Fitting an antibody to a DUF427 protein from Arthrobacter

This site on the DUF427 domain-containing protein from Arthrobacter posed a mixed chemical problem. A binder had to satisfy exposed backbone groups along a strand and its adjoining loop, cover a patch of aromatic rings, and accommodate a glutamate and a lysine of opposite charge. Every structure and binding effect described here was a computational prediction, with nothing measured.

The target sequence was: MPKAVWNNQVIAESATTVLVEGNHYFPKDSVKEEFFRPSPTQTTCPWKGQAHYVTLEADGKQSVDAGWFYPQPKDAAQNIKDHYAFWRDVVVTD

The starting antibody Fv, numbered sequentially along each chain, was: VH: QVQLVQSGAEVKKPGASVKVSCKASGYTFTNTAIHWVRQAPGQGLEWMGNIIPAFGYTNYAEKFKNRVTMTRDTSISTAYMELSRLRSDDTAVYYCAREGTNVRFKYWGQGTLVTVSS VL: DIVMTQSPLSLPVTPGEPASISCRSSQNLPEMPDKNVLEWYLQKPGQSPQLLIYKISNRASGVPDRFSGSGSGTDFTLKISRVEAEDVGVYYCFQGVGLPATFGQGTKVEIK

Predicted structure:
Amino acid sequence: MPKAVWNNQVIAESATTVLVEGNHYFPKDSVKEEFFRPSPTQTTCPWKGQAHYVTLEADGKQSVDAGWFYPQPKDAAQNIKDHYAFWRDVVVTD
Amino acid sequence: QVQLVQSGAEVKKPGASVKVSCKASGYTFTNTAIHWVRQAPGQGLEWMGNIIPAFGYTNYAEKFKNRVTMTRDTSISTAYMELSRLRSDDTAVYYCAREGTNVRFKYWGQGTLVTVSS
Amino acid sequence: DIVMTQSPLSLPVTPGEPASISCRSSQNLPEMPDKNVLEWYLQKPGQSPQLLIYKISNRASGVPDRFSGSGSGTDFTLKISRVEAEDVGVYYCFQGVGLPATFGQGTKVEIK
Repeated sequence: MPKAVWNNQVIAESATTVLVEGNHYFPKDSVKEEFFRPSPTQTTCPWKGQAHYVTLEADGKQSVDAGWFYPQPKDAAQNIKDHYAFWRDVVVTD
Repeated sequence: QVQLVQSGAEVKKPGASVKVSCKASGYTFTNTAIHWVRQAPGQGLEWMGNIIPAFGYTNYAEKFKNRVTMTRDTSISTAYMELSRLRSDDTAVYYCAREGTNVRFKYWGQGTLVTVSS
Repeated sequence: DIVMTQSPLSLPVTPGEPASISCRSSQNLPEMPDKNVLEWYLQKPGQSPQLLIYKISNRASGVPDRFSGSGSGTDFTLKISRVEAEDVGVYYCFQGVGLPATFGQGTKVEIK
């Protein structure tokens, strides 16, 4: 079962992730949003649309822009709407 | 266990079309893209494009976009690659491949040899 | 298109000796969350390609620790600390940053 671990805690776990370009996109209802903090960072993918980022924070630790999502994905990426993906010090396994 | 099983070898004449199938098992077919990569004899690997099975959307390399059509049938978990107006330099092994965690091409089909000759 | 250039294209080795394969991209490959920056694949004779290294330096499951990857920007390297007979085949680097995704030309490793 795909899961994301950060700060020795499972922050997302789902059997129904969508795998895009090697990244597991976790359904919003499977992530622990209490770890999320807003980020002004945005990037653009030509076919997925504009990515927005979240910073992870817990126990005085922070991982800047360690999660991302597409709030308004383009047509080819509608299957990842309302999903989150993770990188950096977040360990994602299946 | 993820498996990708491709259709058998084909021999075609120039100007014809070929349709290669890739049957997937061991995972939810609609959850990730299927890529197509070809390899001409004695040559390297060449990415042709992909299909996103949930919606049937495709991304094609510019070189192929006017001759390639990638489709899928979600009811039998099968992806297809059709190449039209074949030329002798389209002779190659055609691979389907599926993404894995952190990886573009973790699972590969066995390859399908397409020979284009008169 | 991003061109990936491998060197050498042919690499005859004696078993037990080290091997090193260079891969250079025509454009900077910055670290991006949603893209496969650089991967290495091995195609053994008569087989489909298989993953060796992902995200520049991470070994895929089951890949021996004699394989290592490094690099950044435009310059990347695959090293084999001690070549074994089973390591023969063609090695490809791959970038997933640009569209289209592209492979290097391949480096044929063979026993001399």

In the starting model, heavy-chain CDR-H1 hydrogen-bonded to the backbone of target Thr17 and Leu19, while CDR-H3 engaged target Glu21, Gly22, His24, Val92 and Asp94. CDR-H2 lay against target Trp47 and the stretch from Asp75 to Asn79. Light-chain CDR-L1 covered target Tyr53, Trp68 and Trp87 and formed salt bridges with Glu21 and Lys48.

Once light-chain Met32 to Ser and Asn36 to Pro were introduced, the antibody was predicted to bind far more weakly. Met32 had only grazed target Trp87, and Asn36 target Glu21, yet the mutant could not be placed reliably on the target. Such light contacts did not explain the loss. Either substitution may have disturbed the shape of CDR-L1, and the starting design was retained.

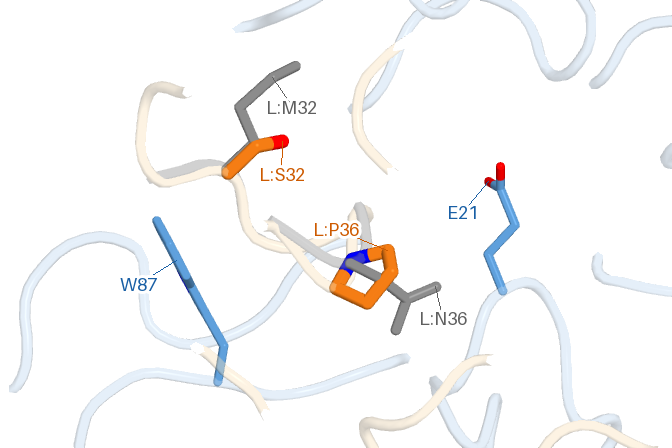
Light-chain Met32 to Ser and Asn36 to Pro are shown with target Glu21 and Trp87, with old side chains gray, new ones orange and target residues blue. In every panel, a dashed line is a polar contact in that particular model; the text goes by what most predictions agree on, which may be fewer bonds.

Light-chain Pro33 to Ser left the antibody a stronger predicted binder. Serine kept proline's packing against target Tyr53, Trp68 and Trp87 and added a hydrogen bond to Tyr53. Light-chain Asp34 also gained a backbone hydrogen bond with target Asn23, and heavy-chain Arg104 packed against target Glu21. A small hydroxyl-bearing residue seemed to suit the polar edge of this aromatic patch, and the mutant became the best design so far.

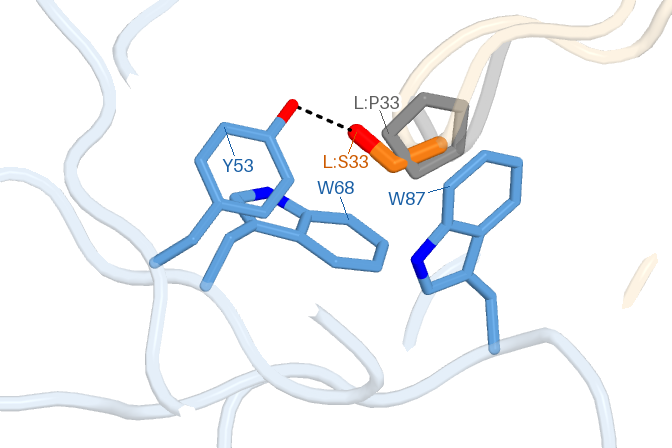
Light-chain Pro33 to Ser is shown with target Tyr53, Trp68 and Trp87.

Light-chain Ser33 to Val strongly disfavored binding in the prediction. Where serine had nestled among the target's rings, valine gave no dependable binding geometry. It could not hydrogen-bond to target Tyr53, and branching so close to the backbone may have suited the loop poorly. Serine stayed.

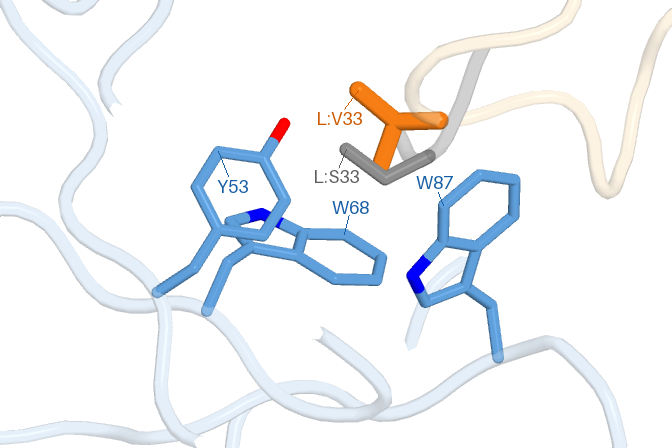
Light-chain Ser33 to Val is shown with target Tyr53, Trp68 and Trp87.

In this antibody, heavy-chain Tyr57 to Met with light-chain Asp34 to Ser sharply reduced predicted binding. Tyr57 had rested on target Asp75 and Ala76. Asp34 had formed a salt bridge with target Lys48, hydrogen-bonded to Tyr70 and packed on Trp68, despite lying near the like-charged Glu21. The mutant had no trustworthy bound model and was dropped. Losing the salt bridge was a plausible cause, although the substitutions were not tested separately.

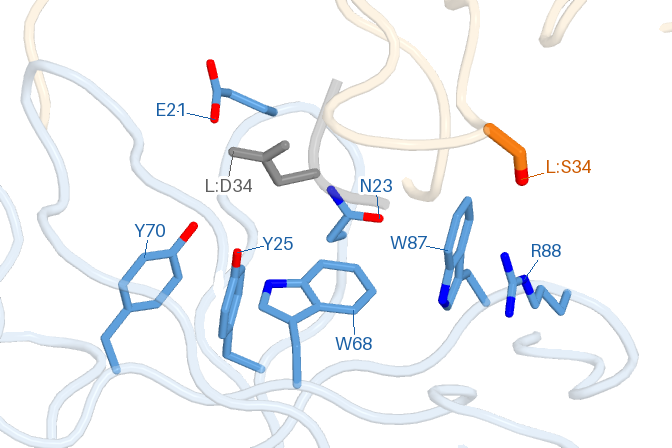
Light-chain Asp34 to Ser, laid onto the earlier design's pose, is shown with target residues including Glu21, Asn23, Trp68 and Tyr70.

Grafting heavy-chain Val103 to Gly and light-chain Ser33 to Pro onto the best design so far greatly loosened its modelled grip. Glycine, like valine, only brushed target Gly22, while proline kept the aromatic packing but gave up the hydrogen bond to target Tyr53. Heavy-chain Arg104 lost its salt bridge to target Glu21, and heavy-chain Phe55 gained contact with target Ala76 as Tyr57 left Asp75. The penalty exceeded the earlier gain from serine, suggesting that glycine also hurt, perhaps by making CDR-H3 more flexible. Neither substitution was kept.

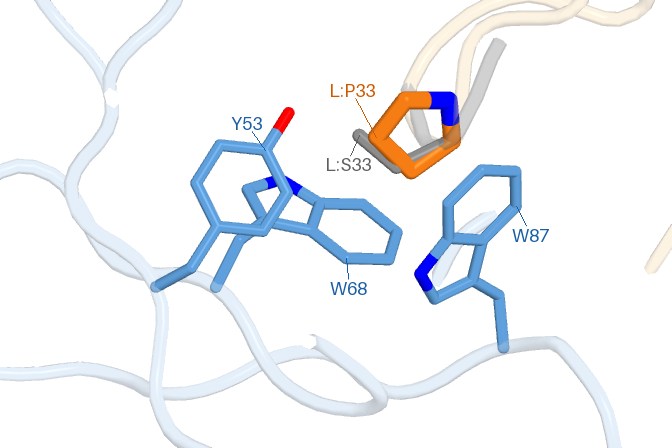
Light-chain Ser33 to Pro is shown with target Tyr53, Trp68 and Trp87.

With light-chain Ser33 to Tyr introduced, the antibody became a weaker predicted binder. The ring still packed on the aromatic patch, reached target Ala51, and hydrogen-bonded to target Tyr70 instead of Tyr53. However, light-chain Asp34 lost its own bond to Tyr70 and its packing on target Lys48, so tyrosine apparently gained contacts at its neighbor's expense. It was tolerated better than the smaller valine, meaning that size alone did not govern this position. Serine again stayed.

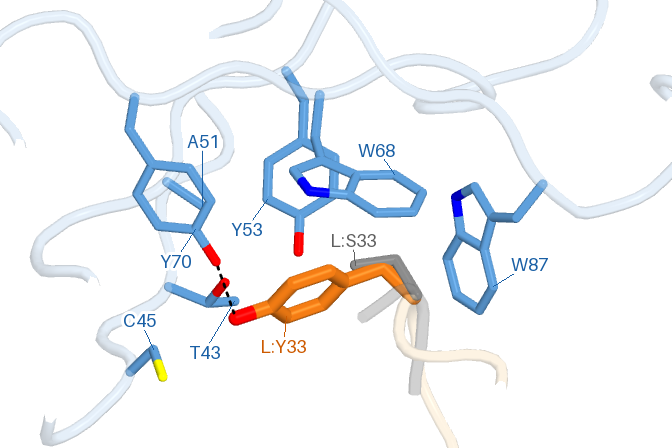
Light-chain Ser33 to Tyr is shown with target residues including Ala51, Tyr53, Trp68, Tyr70 and Trp87.

Light-chain Met32 to Asp left the antibody a much weaker binder in the calculation, and was discarded. Methionine had made only glancing contact with target Trp87, but the mutant had no convincing placement. The contacts gave no explanation, though both mutants with a small polar residue here fared badly, hinting that methionine supported the loop.

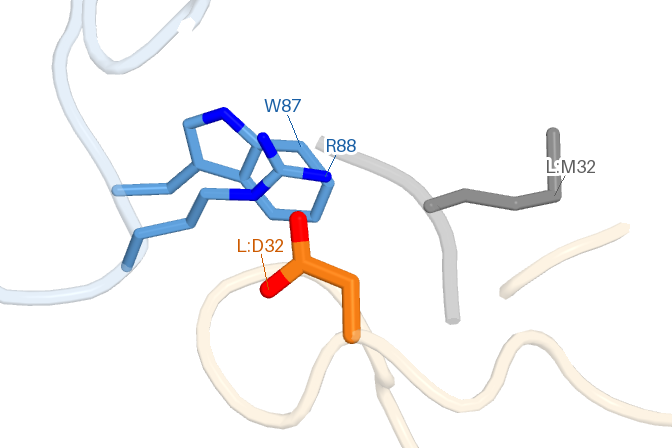
Light-chain Met32 to Asp, laid onto the earlier design's pose, is shown with target Trp87 and Arg88.

Heavy-chain Thr101 to Ser together with light-chain Asp34 to Glu was predicted to disfavor binding heavily. Thr101 had hydrogen-bonded to target His24 and Asp94 while packing on His24 and Val92, and Asp34 had paired with target Lys48. Both substitutions preserved the functional group, removing a methyl in one case and adding a methylene in the other, yet no reliable complex emerged. At least one position probably required an exact fit, and the pair was set aside.

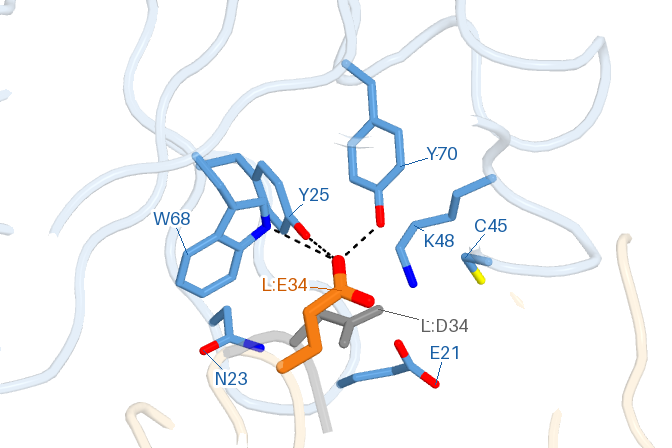
Light-chain Asp34 to Glu is shown with target residues including Glu21, Lys48, Trp68 and Tyr70.

In the next mutant, heavy-chain Phe55 to Asp and Asn102 to Thr greatly reduced computed binding. Phe55 had packed on target Gln78 and Asn79, and Asn102 had made a backbone-to-backbone hydrogen bond with target Gly22. The mutant's position on the target was uncertain. Aspartate may have been repelled by target Asp75, or threonine may have strained the CDR-H3 backbone. Neither was carried forward.

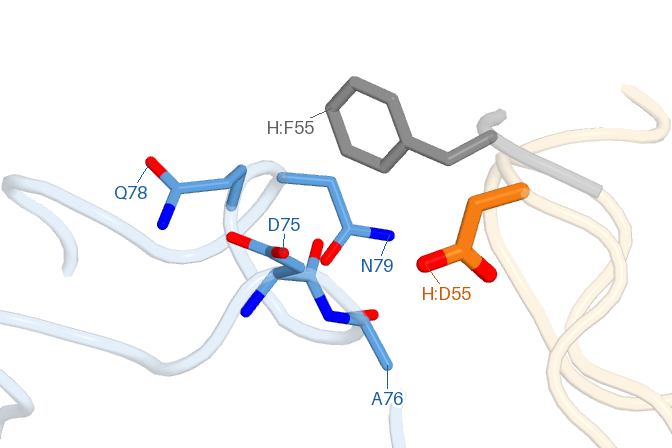
Heavy-chain Phe55 to Asp is shown with target Asp75, Ala76, Gln78 and Asn79.

Adding heavy-chain Thr32 to Val and Arg104 to Lys to the best design so far severely loosened its predicted grip. Valine still packed on target Leu19 but, lacking a hydroxyl, lost the hydrogen bond to its backbone. Lysine scarcely reached target Glu21, where arginine had both packed and formed a salt bridge. Light-chain Asp34 also lost its bond to target Asn23. Similar shape or charge seemed insufficient, though the blame could not be divided, and both original residues stayed.

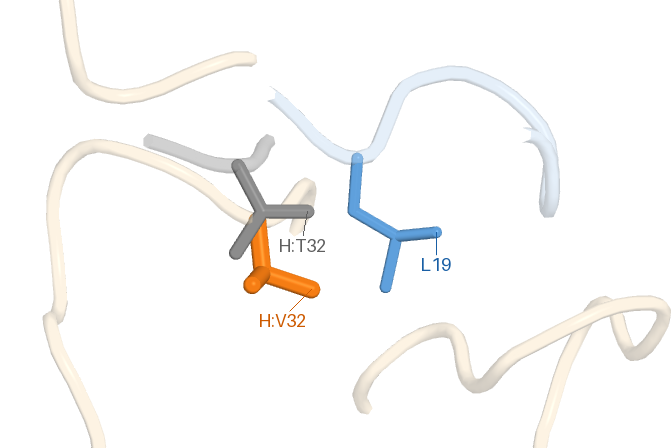
Heavy-chain Thr32 to Val is shown with target Leu19.

Once heavy-chain Tyr57 to Lys and Asn102 to Leu were made, the antibody was expected to bind more weakly. Lysine retained contact with target Ala76 but lost Asp75, forming no salt bridge despite the complementary charge. Leucine kept the bond to target Gly22, which required only backbone atoms. These modest changes did not clearly identify the cause, and the mutant was not adopted.

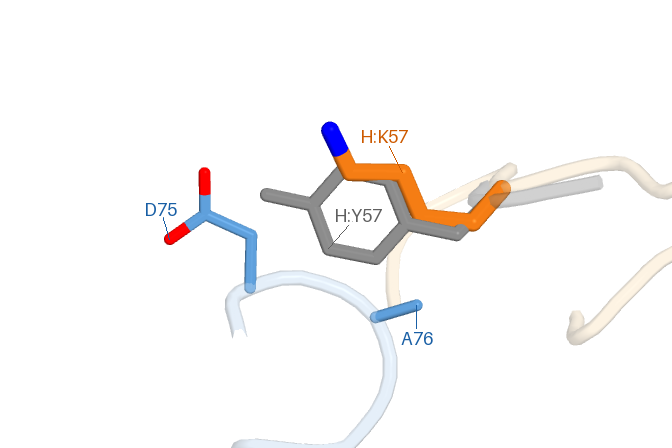
Heavy-chain Tyr57 to Lys is shown with target Asp75 and Ala76.

Heavy-chain Thr101 to Tyr left the antibody a far weaker predicted binder. Tyrosine still packed on target His24 and Val92 and found a hydrogen bond to the Val92 backbone, but forfeited those to His24 and Asp94. Its hydroxyl presumably sat too far out to replace threonine's, so threonine was retained.

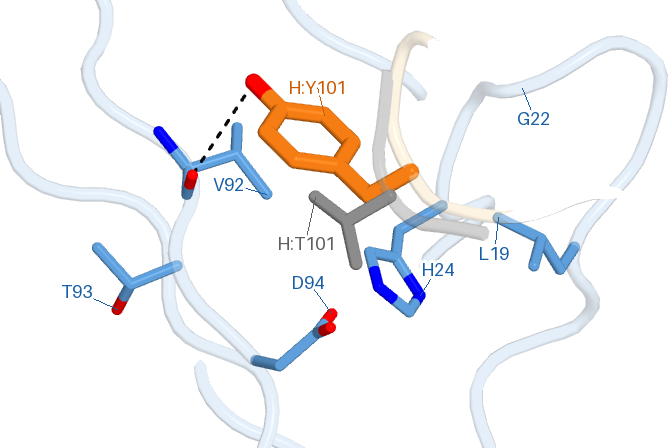
Heavy-chain Thr101 to Tyr is shown with target residues including His24, Val92 and Asp94.

Heavy-chain Thr101 to Ser, this time alone, strongly disfavored modelled binding. Serine merely skimmed target His24, Val92, Asp94 and their neighbors, without threonine's hydrogen bonds or packing, and heavy-chain Arg104 lost its salt bridge to target Glu21. Threonine's methyl probably both filled space and oriented the hydroxyl. This rejected substitution could by itself have accounted for much of the earlier loss alongside light-chain Asp34 to Glu.

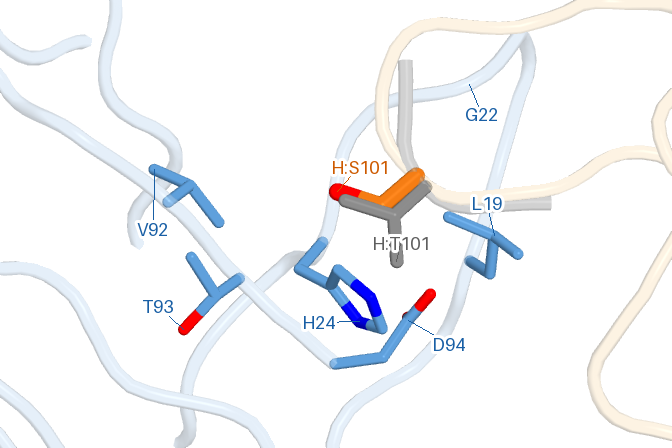
Heavy-chain Thr101 to Ser is shown with target residues including Leu19, His24, Val92 and Asp94.

In this antibody, light-chain Ser33 to Ile with Asp34 to Glu cut predicted binding substantially. Isoleucine packed on the aromatic patch without hydrogen-bonding to target Tyr53. Glutamate kept the salt bridge to target Lys48 and hydrogen-bonded to Tyr25, Trp68 and Tyr70, but heavy-chain Arg104 and light-chain Lys35 both lost their salt bridges to target Glu21. The new local bonds apparently did not repay that disruption, and neither substitution was kept.

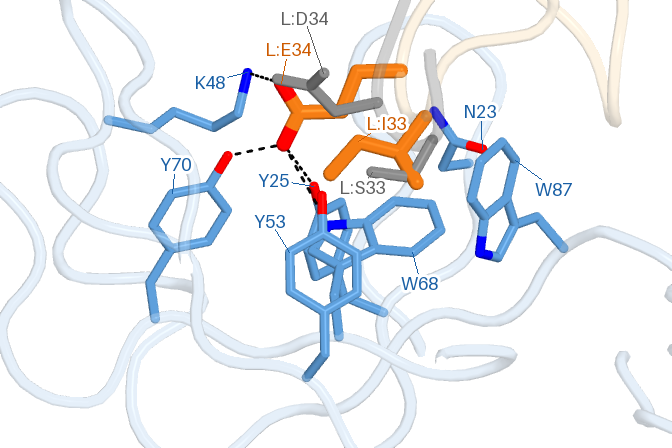
Light-chain Ser33 to Ile and Asp34 to Glu are shown with target residues including Tyr25, Lys48, Tyr53, Trp68 and Tyr70.

Grafting heavy-chain Asn31 to Leu and Phe55 to Asn onto the best design so far greatly improved its predicted grip. Leucine gave up asparagine's hydrogen bond to the target Thr17 backbone, but kept the backbone pairing with target Leu19 and now packed against that residue. Asn55 exchanged phenylalanine's packing on target Gln78 and Asn79 for a hydrogen bond to the Ala76 backbone. Each side chain seemed better matched to its surroundings, one hydrophobic and one polar, although neither could be credited alone. This became the best design so far.

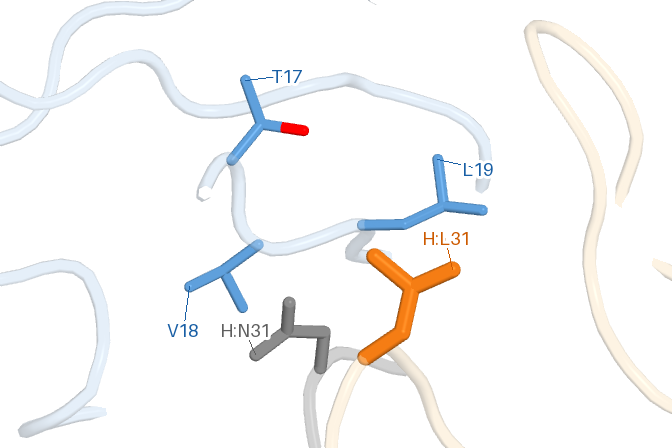
Heavy-chain Asn31 to Leu is shown with target Thr17, Val18 and Leu19.

Once light-chain Pro100 to Thr was introduced, the predicted binding was about the same. Neither residue made lasting contact with the target from this CDR-L3 position, consistent with its tolerance. Proline stayed.

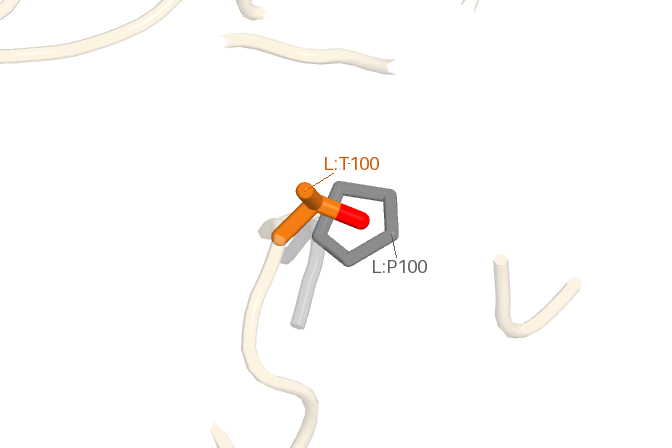
Light-chain Pro100 to Thr is shown, with no target residue close enough to draw.

Light-chain Pro100 to Glu with Ala101 to Leu left the antibody a stronger predicted binder, and both were kept. Neither position touched the target consistently before or after, so direct contacts did not explain the gain. An adjustment of CDR-L3 was possible, since neighboring light-chain Leu99 packed on target Pro46 in the resulting model, but that link was only an inference.

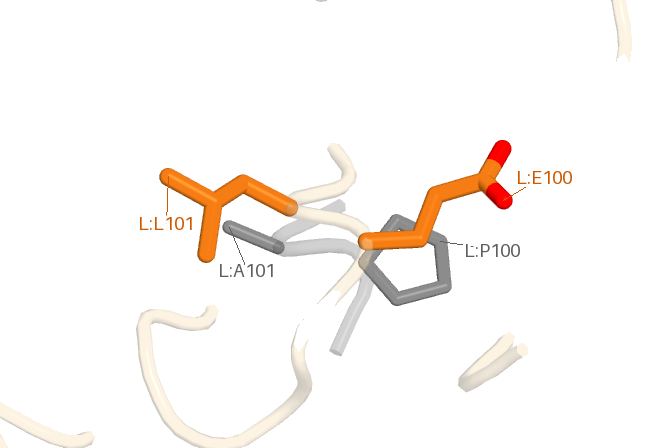
Light-chain Pro100 to Glu and Ala101 to Leu are shown, with no target residue close enough to draw.

That mutant was the best design overall, carrying heavy-chain Leu31 and Asn55 and light-chain Ser33, Glu100 and Leu101. Its interface was modelled with confidence, and it was predicted to bind far better than the starting antibody.

The final sequence was: VH: QVQLVQSGAEVKKPGASVKVSCKASGYTFTLTAIHWVRQAPGQGLEWMGNIIPANGYTNYAEKFKNRVTMTRDTSISTAYMELSRLRSDDTAVYYCAREGTNVRFKYWGQGTLVTVSS VL: DIVMTQSPLSLPVTPGEPASISCRSSQNLPEMSDKNVLEWYLQKPGQSPQLLIYKISNRASGVPDRFSGSGSGTDFTLKISRVEAEDVGVYYCFQGVGLELTFGQGTKVEIK

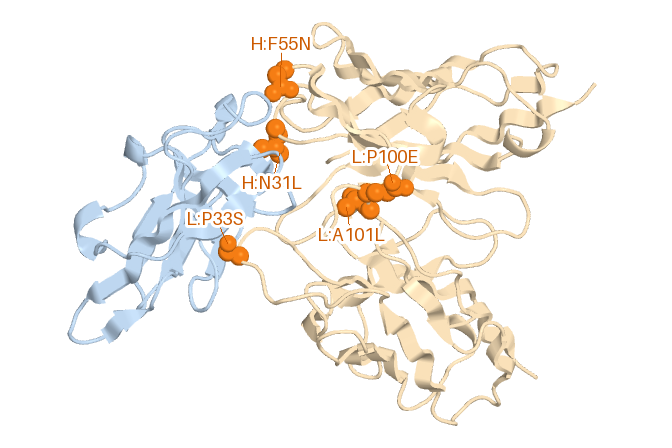
The final complex is shown with the target pale blue, the antibody pale orange and the side chains that differ from the start as orange spheres.

The predictions favored a binder that followed the target backbone from Leu19 to Gly22, with hydrophobic heavy-chain Leu31 against Leu19 and hydrogen bonds from heavy-chain Thr32, Glu99 and Asn102. Heavy-chain position 101 needed threonine's combination of hydroxyl and methyl beside target His24, Val92 and Asp94. The best designs held target Glu21 with heavy-chain Arg104 and light-chain Lys35, and target Lys48 with light-chain Asp34. The aromatic patch preferred a small hydrogen-bonding serine at light-chain 33, while neutral, polar heavy-chain Asn55, introduced together with Leu31, suited the target Ala76 backbone. Light-chain Glu100 and Leu101 helped as a pair without direct contact.

The predictions argued against branched hydrophobic or bulky residues at light-chain 33, small polar replacements for light-chain Met32, and either shrinking or enlarging heavy-chain Thr101. They also favored leaving the salt bridges around target Glu21 intact, since every mutant seen to break one was predicted to bind far more weakly.